# Redesigning a minibinder against an archaeal GINS protein

The target is a GINS subunit domain-containing protein from Archaea.

Target sequence: MGDRVLGPYRQGQEVELPFWITAHLVGMGYAKFKDEDQLTTKSLSTTHYKESLPGSRDLPKLPKSFYFQLRRLLKDLKSQEAKDRAMGRELDKALGLARDIVGIRIRKIANLAASGEHPAELTSNLTAEEVALFEKVRKQVDSWRKEILGRDSDR

Starting binder sequence: SFSEEDYEIARKDVKEPLSKGENPDAKGKVSFDGKEDMEAMQKYIKRLLKIGEIERKLYEEAN

All structures and binding outcomes here come from prediction, and none has been measured.

## Round 1: E36D

The binder's loop residue E36 grazes target Q11. Following E36D, predicted affinity is maintained relative to the starting design, which remains the current lead. The shorter aspartate rests against Q11 and keeps the negative charge, so little changes chemically.

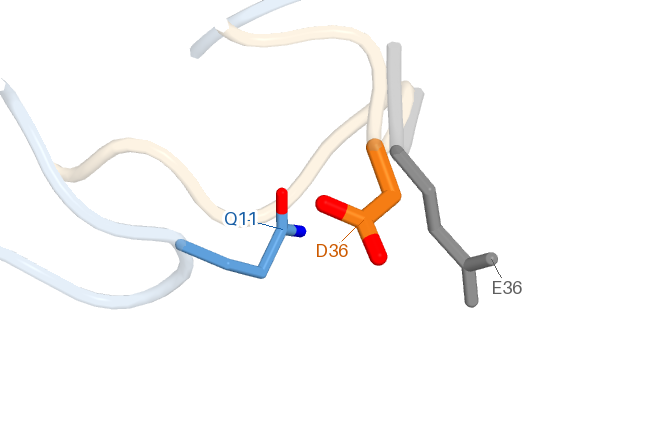
E36D beside target Q11, with the old side chain gray, the new one orange and target residues blue. In every panel, a dashed line is a polar contact in that particular model; the discussion ignores those that don't recur across predictions.

## Round 2: I9T

I9, in the binder's first helix, lightly touches target H24. Carrying I9T, the binder forms a modelled interaction that matches the current lead's. Threonine packs against H24, suggesting that a smaller, more polar residue serves equally well.

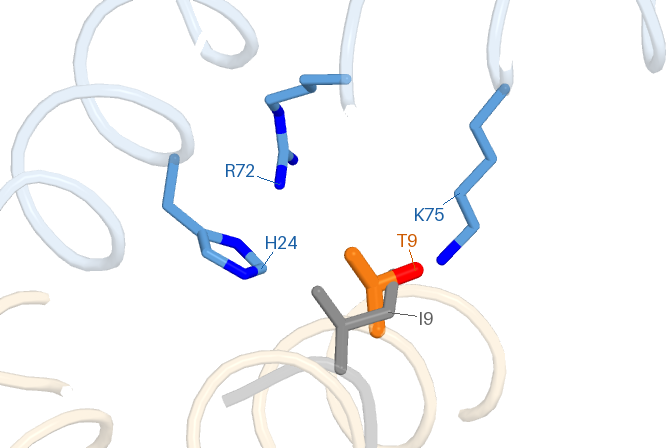
I9T with target H24, R72 and K75.

## Round 3: V30E

V30, on the binder's strand, makes a backbone hydrogen bond with target V15 and nestles among T22, A31, K32 and F33. With V30E, predicted binding weakens sharply, and no reliable bound structure emerges. Burying a charge in this largely nonpolar pocket is probably costly.

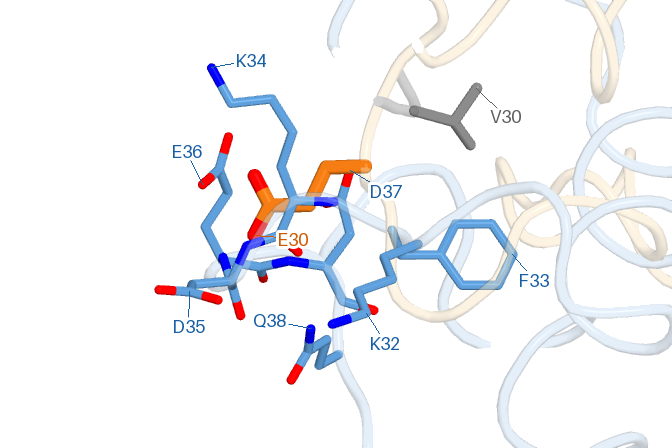
V30E overlaid on the earlier pose, with target K32 through Q38.

## Round 4: G52L

G52, in the binder's second helix, only brushes target W20. G52L leaves the design an equally good binder in the model. Leucine packs against W20, and so does binder P17, but binder V14 loses that contact. The gains and losses may cancel.

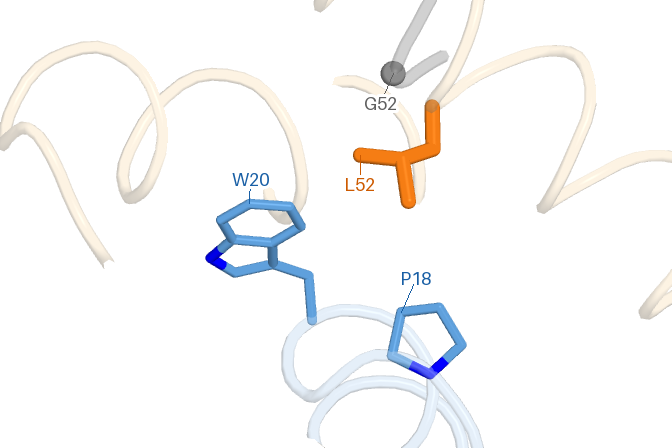
G52L with target P18 and W20.

## Round 5: E16L and Q42K

Binder E16, in the first helix, skims target R71. Q42, in the second, hydrogen-bonds to the backbone of target L6 and leans on Y9. Following both changes, predicted affinity decreases relative to the current lead, and the binder's placement becomes uncertain. Losing an acid near R71 or disturbing the bond to L6 could be responsible.

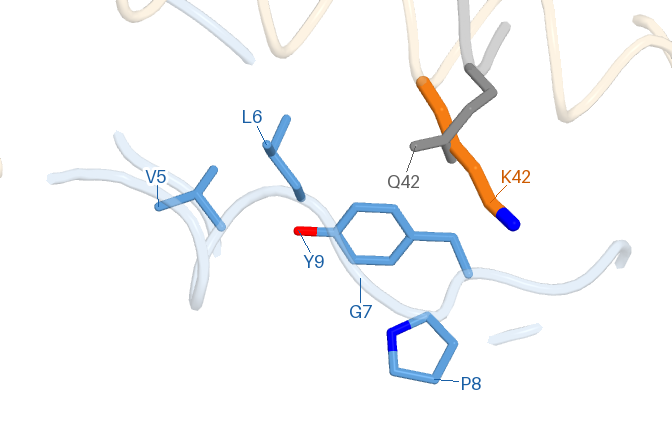
Q42K with target V5 through Y9.

## Round 6: E16Q

Here the binder's E16, at the fringe of target R71, changes alone. Carrying E16Q, the binder forms a weaker predicted interaction than the current lead, without a dependable pose. Glutamine keeps the size but, like leucine, lacks the charge, so attraction to R71 likely matters.

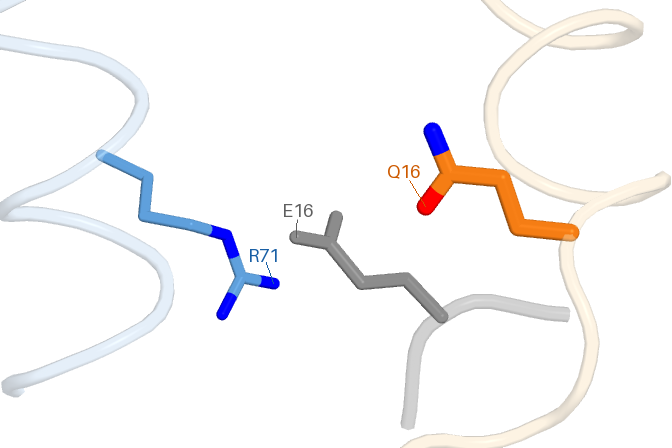
E16Q overlaid on the earlier pose, near target R71.

## Round 7: G34L

The backbone of binder loop residue G34 hydrogen-bonds with target Q11 and Y30. With G34L, modelled binding holds steady. Leucine keeps the Q11 bond and packs against R10 and Q11, while binder D33 takes over the Y30 bond. The loop seems able to adjust to a side chain.

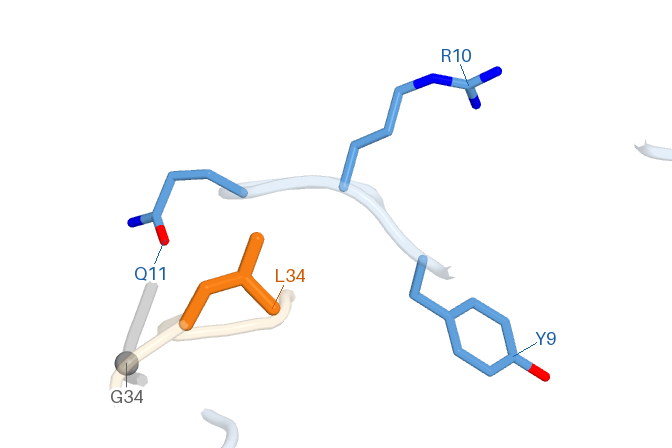
G34L with target Y9, R10 and Q11, the old binder overlaid on the new pose.

## Round 8: A26K

A26, in the loop before the binder's strand, touches target F19 and shares a backbone hydrogen bond with it. A26K leaves the design an equally good binder by prediction. Lysine keeps that bond, adds another to the backbone of target K64 and forms a salt bridge with E129. Lost packing on F19 may offset these additions.

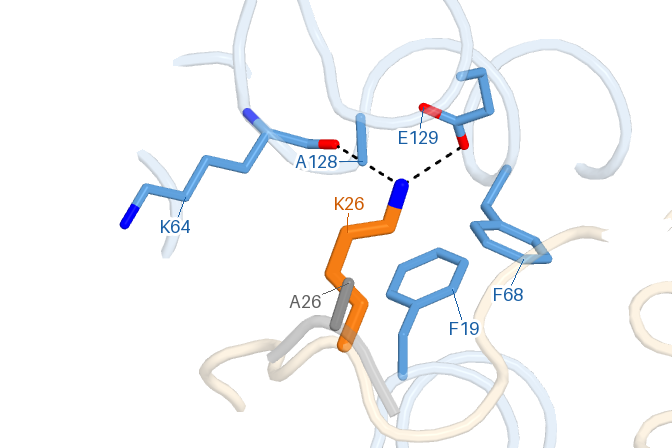
A26K with target F19, K64, F68, A128 and E129.

## Round 9: K20E and D37Y

Binder K20, in the first helix, sits near the like-charged target R71, while loop residue D37 grazes target Y30. Following both changes, computed affinity decreases relative to the current lead, and no trustworthy pose is found. An acid might be expected to suit R71, but its effect cannot be separated from the tyrosine's.

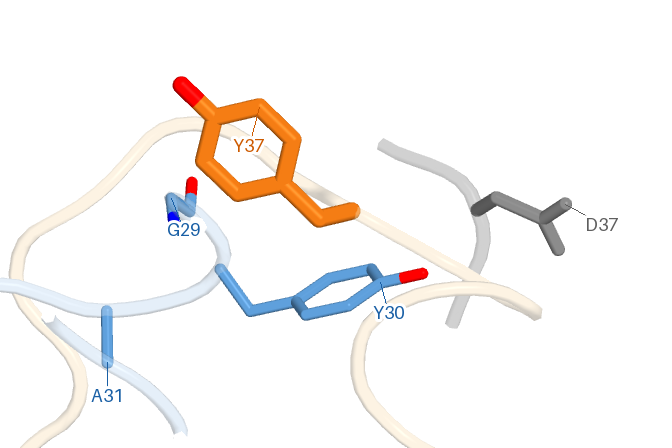
D37Y overlaid on the earlier pose, with target G29, Y30 and A31.

## Round 10: G34I and K35L

Binder G34 bonds through its backbone to target Q11 and Y30. K35 hydrogen-bonds to the backbones of target M28 and G29 and lies against G29 and Y30. Carrying both changes, the binder forms a predicted interaction that matches the current lead's. Isoleucine packs on Q11 and leucine on Y30, while binder D33 bonds to Y30, perhaps compensating for the lost hydrogen bonds.

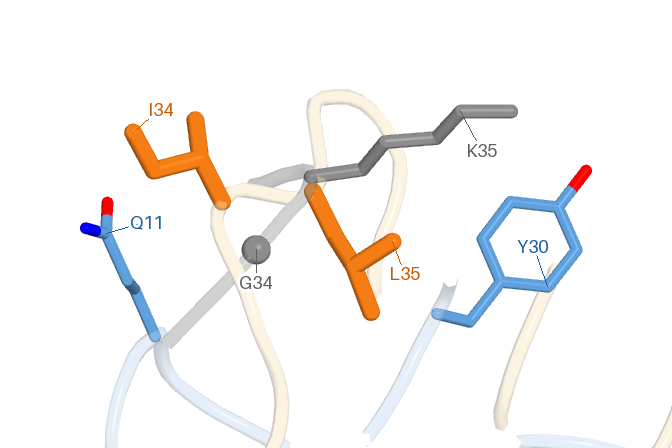
G34I and K35L with target Q11 and Y30, the old binder overlaid on the new pose.

## Round 11: D37F

The binder's D37 makes only glancing contact with target Y30. With D37F, predicted binding weakens and the model cannot place the binder reliably. Both aromatic replacements here accompany a loss, suggesting that the loop needs aspartate's small size or polarity, though the contacts do not show why.

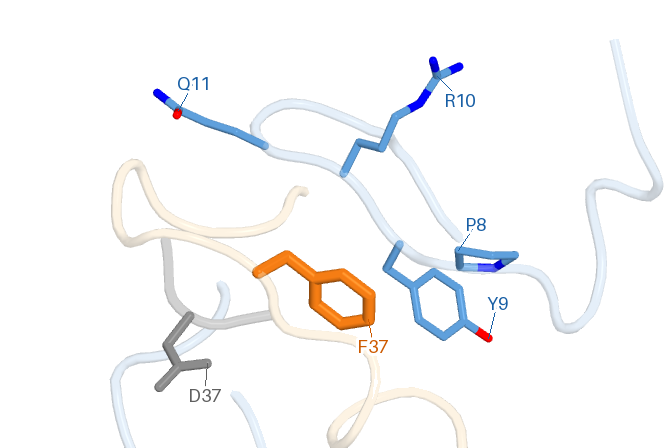
D37F with target P8 through Q11.

## Round 12: D33T

D33, just past the binder's strand, lies loosely against target Q11, G12, Y30, A31 and K32. D33T leaves the design a stronger predicted binder, and it becomes the current lead. Threonine hydrogen-bonds to the backbones of target G29 and Y30, bonds to Q11 through its own backbone, and packs on Y30, A31 and K32. A neutral hydroxyl probably suits these backbone groups better than a carboxylate. Elsewhere, binder E16 gains a salt bridge with target R71.

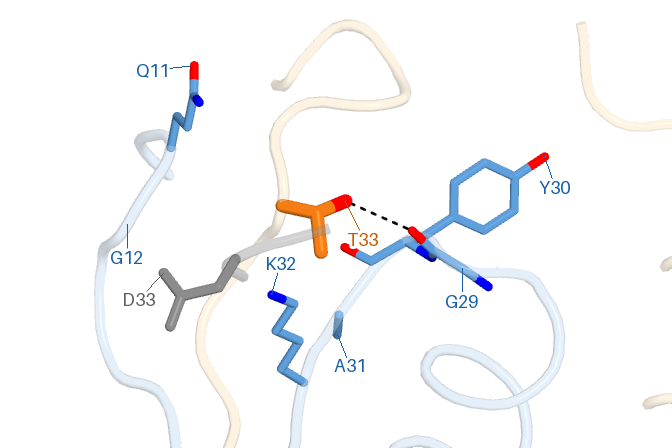
D33T with target Q11, G12 and G29 through K32.

## Round 13: A26L

In the current lead, binder A26 holds target F19 by a backbone hydrogen bond. Following A26L, predicted affinity is maintained. Leucine adds packing on F19, but binder E16 and E22 lose their salt bridges with target R71, possibly cancelling the benefit. The change is not kept.

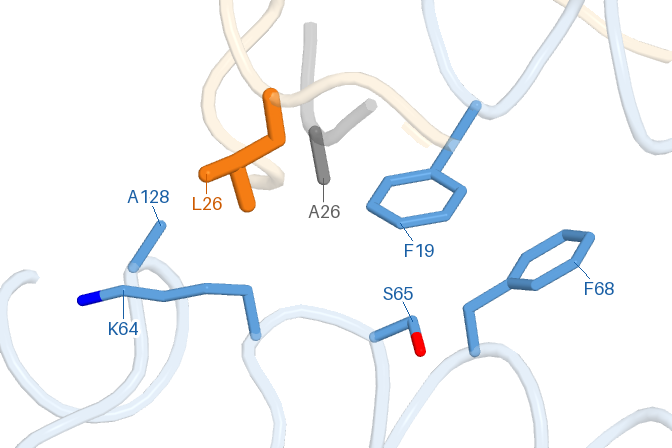
A26L with target F19, K64, S65, F68 and A128.

## Round 14: F32W

Binder strand residue F32 packs against target Y9 and V15 and makes a backbone bond with G12. Carrying F32W, the binder forms a modelled interaction that matches the current lead's. Tryptophan also reaches target R10, Q13, L25 and A31 and hydrogen-bonds to the backbone of P8. Binder M41 loses its contact with L25, so the larger ring may partly replace existing packing. F32 stays.

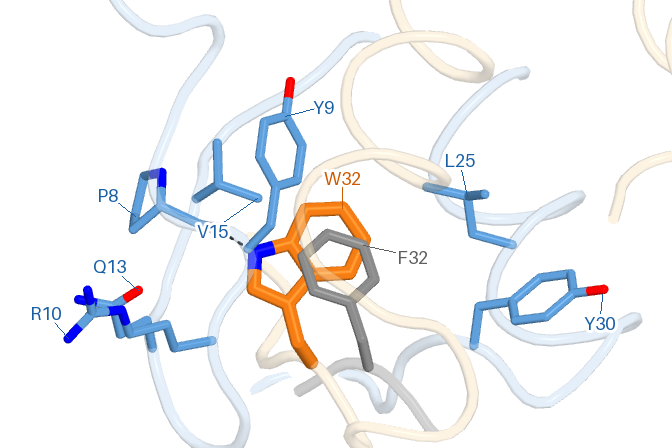
F32W with target P8, Y9, R10, Q13, V15, L25 and Y30.

## Round 15: K20R and A26D

Binder K20 rests against target R71 despite their shared charge, and A26 has its backbone bond to target F19. With both changes, predicted binding improves greatly, and this design becomes the current lead. Arginine keeps the same contact with R71. Aspartate retains the backbone bond, packs on F19 and forms a salt bridge with target K64. That bridge is a plausible contributor, but neither change is tested alone.

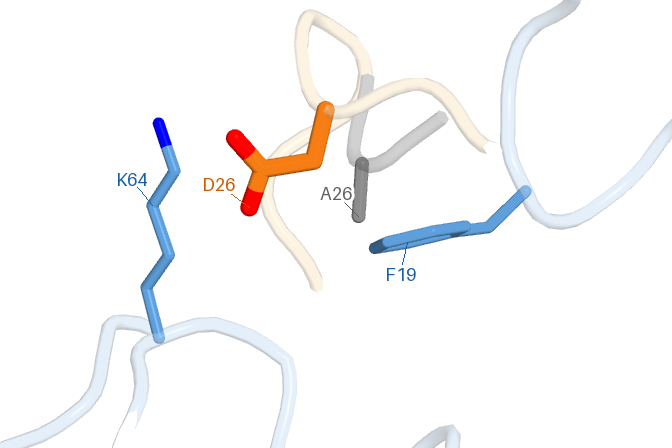
A26D with target F19 and K64, the old binder overlaid on the new pose.

## Round 16: P17D

P17, in the binder's first helix, brushes target W20. P17D leaves the design a much weaker predicted binder. Aspartate only skims target W20 and F68, so the contacts do not explain the size of the drop. A charge may be unwelcome beside these rings, or proline may help shape the helix.

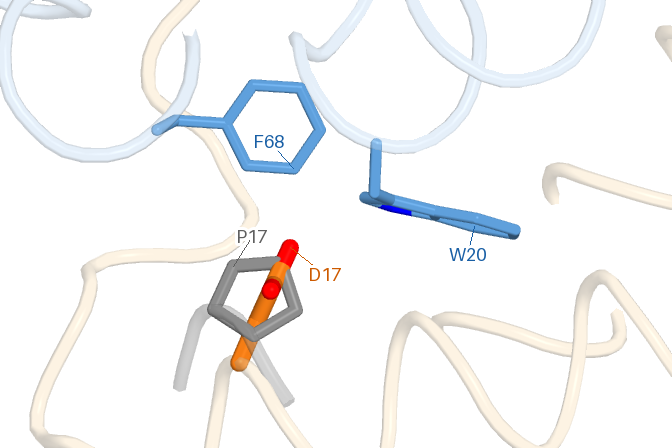
P17D with target W20 and F68.

## Round 17: S31Y

Binder strand residue S31 touches target G12 and pairs with K32 through the backbone. Following S31Y, computed affinity decreases relative to the current lead. Tyrosine keeps the pairing and packs on target K34, but the G12 contact goes, as does binder K29's contact with K34. The ring may be too bulky here.

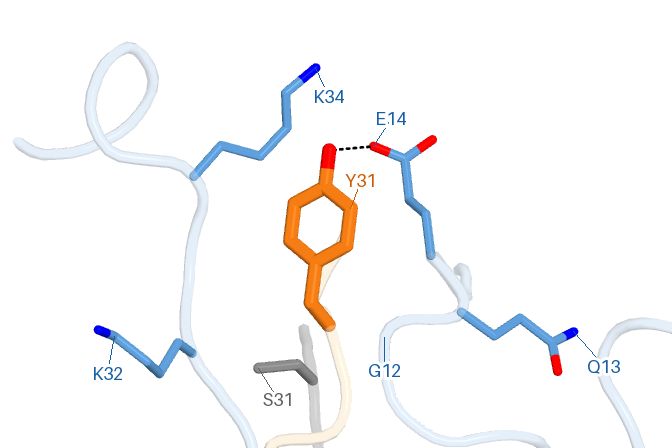
S31Y with target G12, Q13, E14, K32 and K34.

## Round 18: S31V

The binder's S31, against target G12 and paired with K32, now becomes valine. Carrying S31V, the binder forms a stronger predicted interaction than the current lead and replaces it. Valine keeps both contacts and adds packing on target E14 and K34. Its compact, branched side chain favors strands and probably fits better than tyrosine's ring.

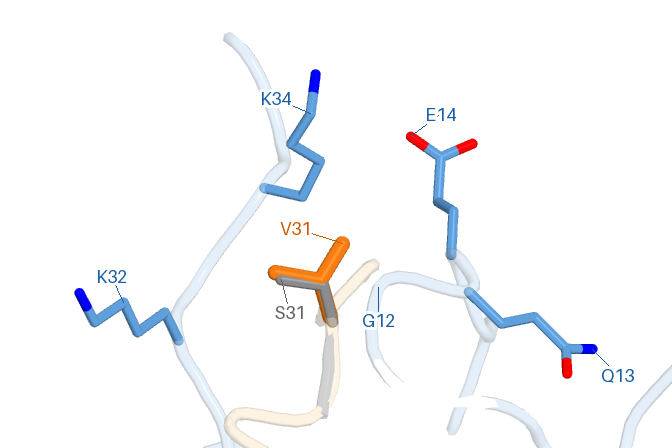
S31V with target G12, Q13, E14, K32 and K34.

## The resulting design

The best design carries K20R, A26D, S31V and D33T. It is predicted to bind far better than the starting design, with a confidently modelled interface.

Final binder sequence: SFSEEDYEIARKDVKEPLSRGENPDDKGKVVFTGKEDMEAMQKYIKRLLKIGEIERKLYEEAN

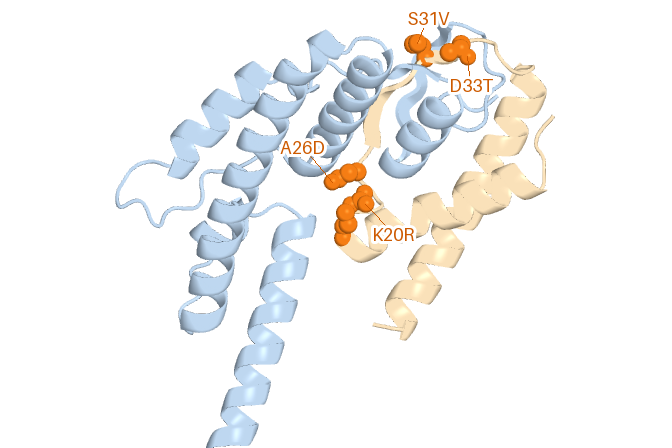
The final complex, with the target pale blue, the binder pale orange and the changed side chains as orange spheres.

## What this target wants from a binder

The predictions favor a binder strand whose backbone pairs with target G12, V15, L17, K32 and K34. It works best with valine in the nonpolar pocket at binder position 30, compact valine at 31, either phenylalanine or tryptophan at 32, and threonine at 33 to bond with the target's backbone. Binder I45, L48 and L49 add hydrophobic packing across target Y9, W20, I21 and L25, though these positions are untested.

The models also favor keeping binder E16 near target R71, along with P17 and D37. R20 and D26 are supported only as a pair, and the salt bridge from D26 to target K64 does not persist in the final model.

The changes to avoid, by prediction, are an acid at binder position 17 or 30, loss of the charge at 16, and an aromatic ring at 31 or 37. Extra hydrophobic bulk at 26, 34 or 52 adds contacts without improving predicted binding.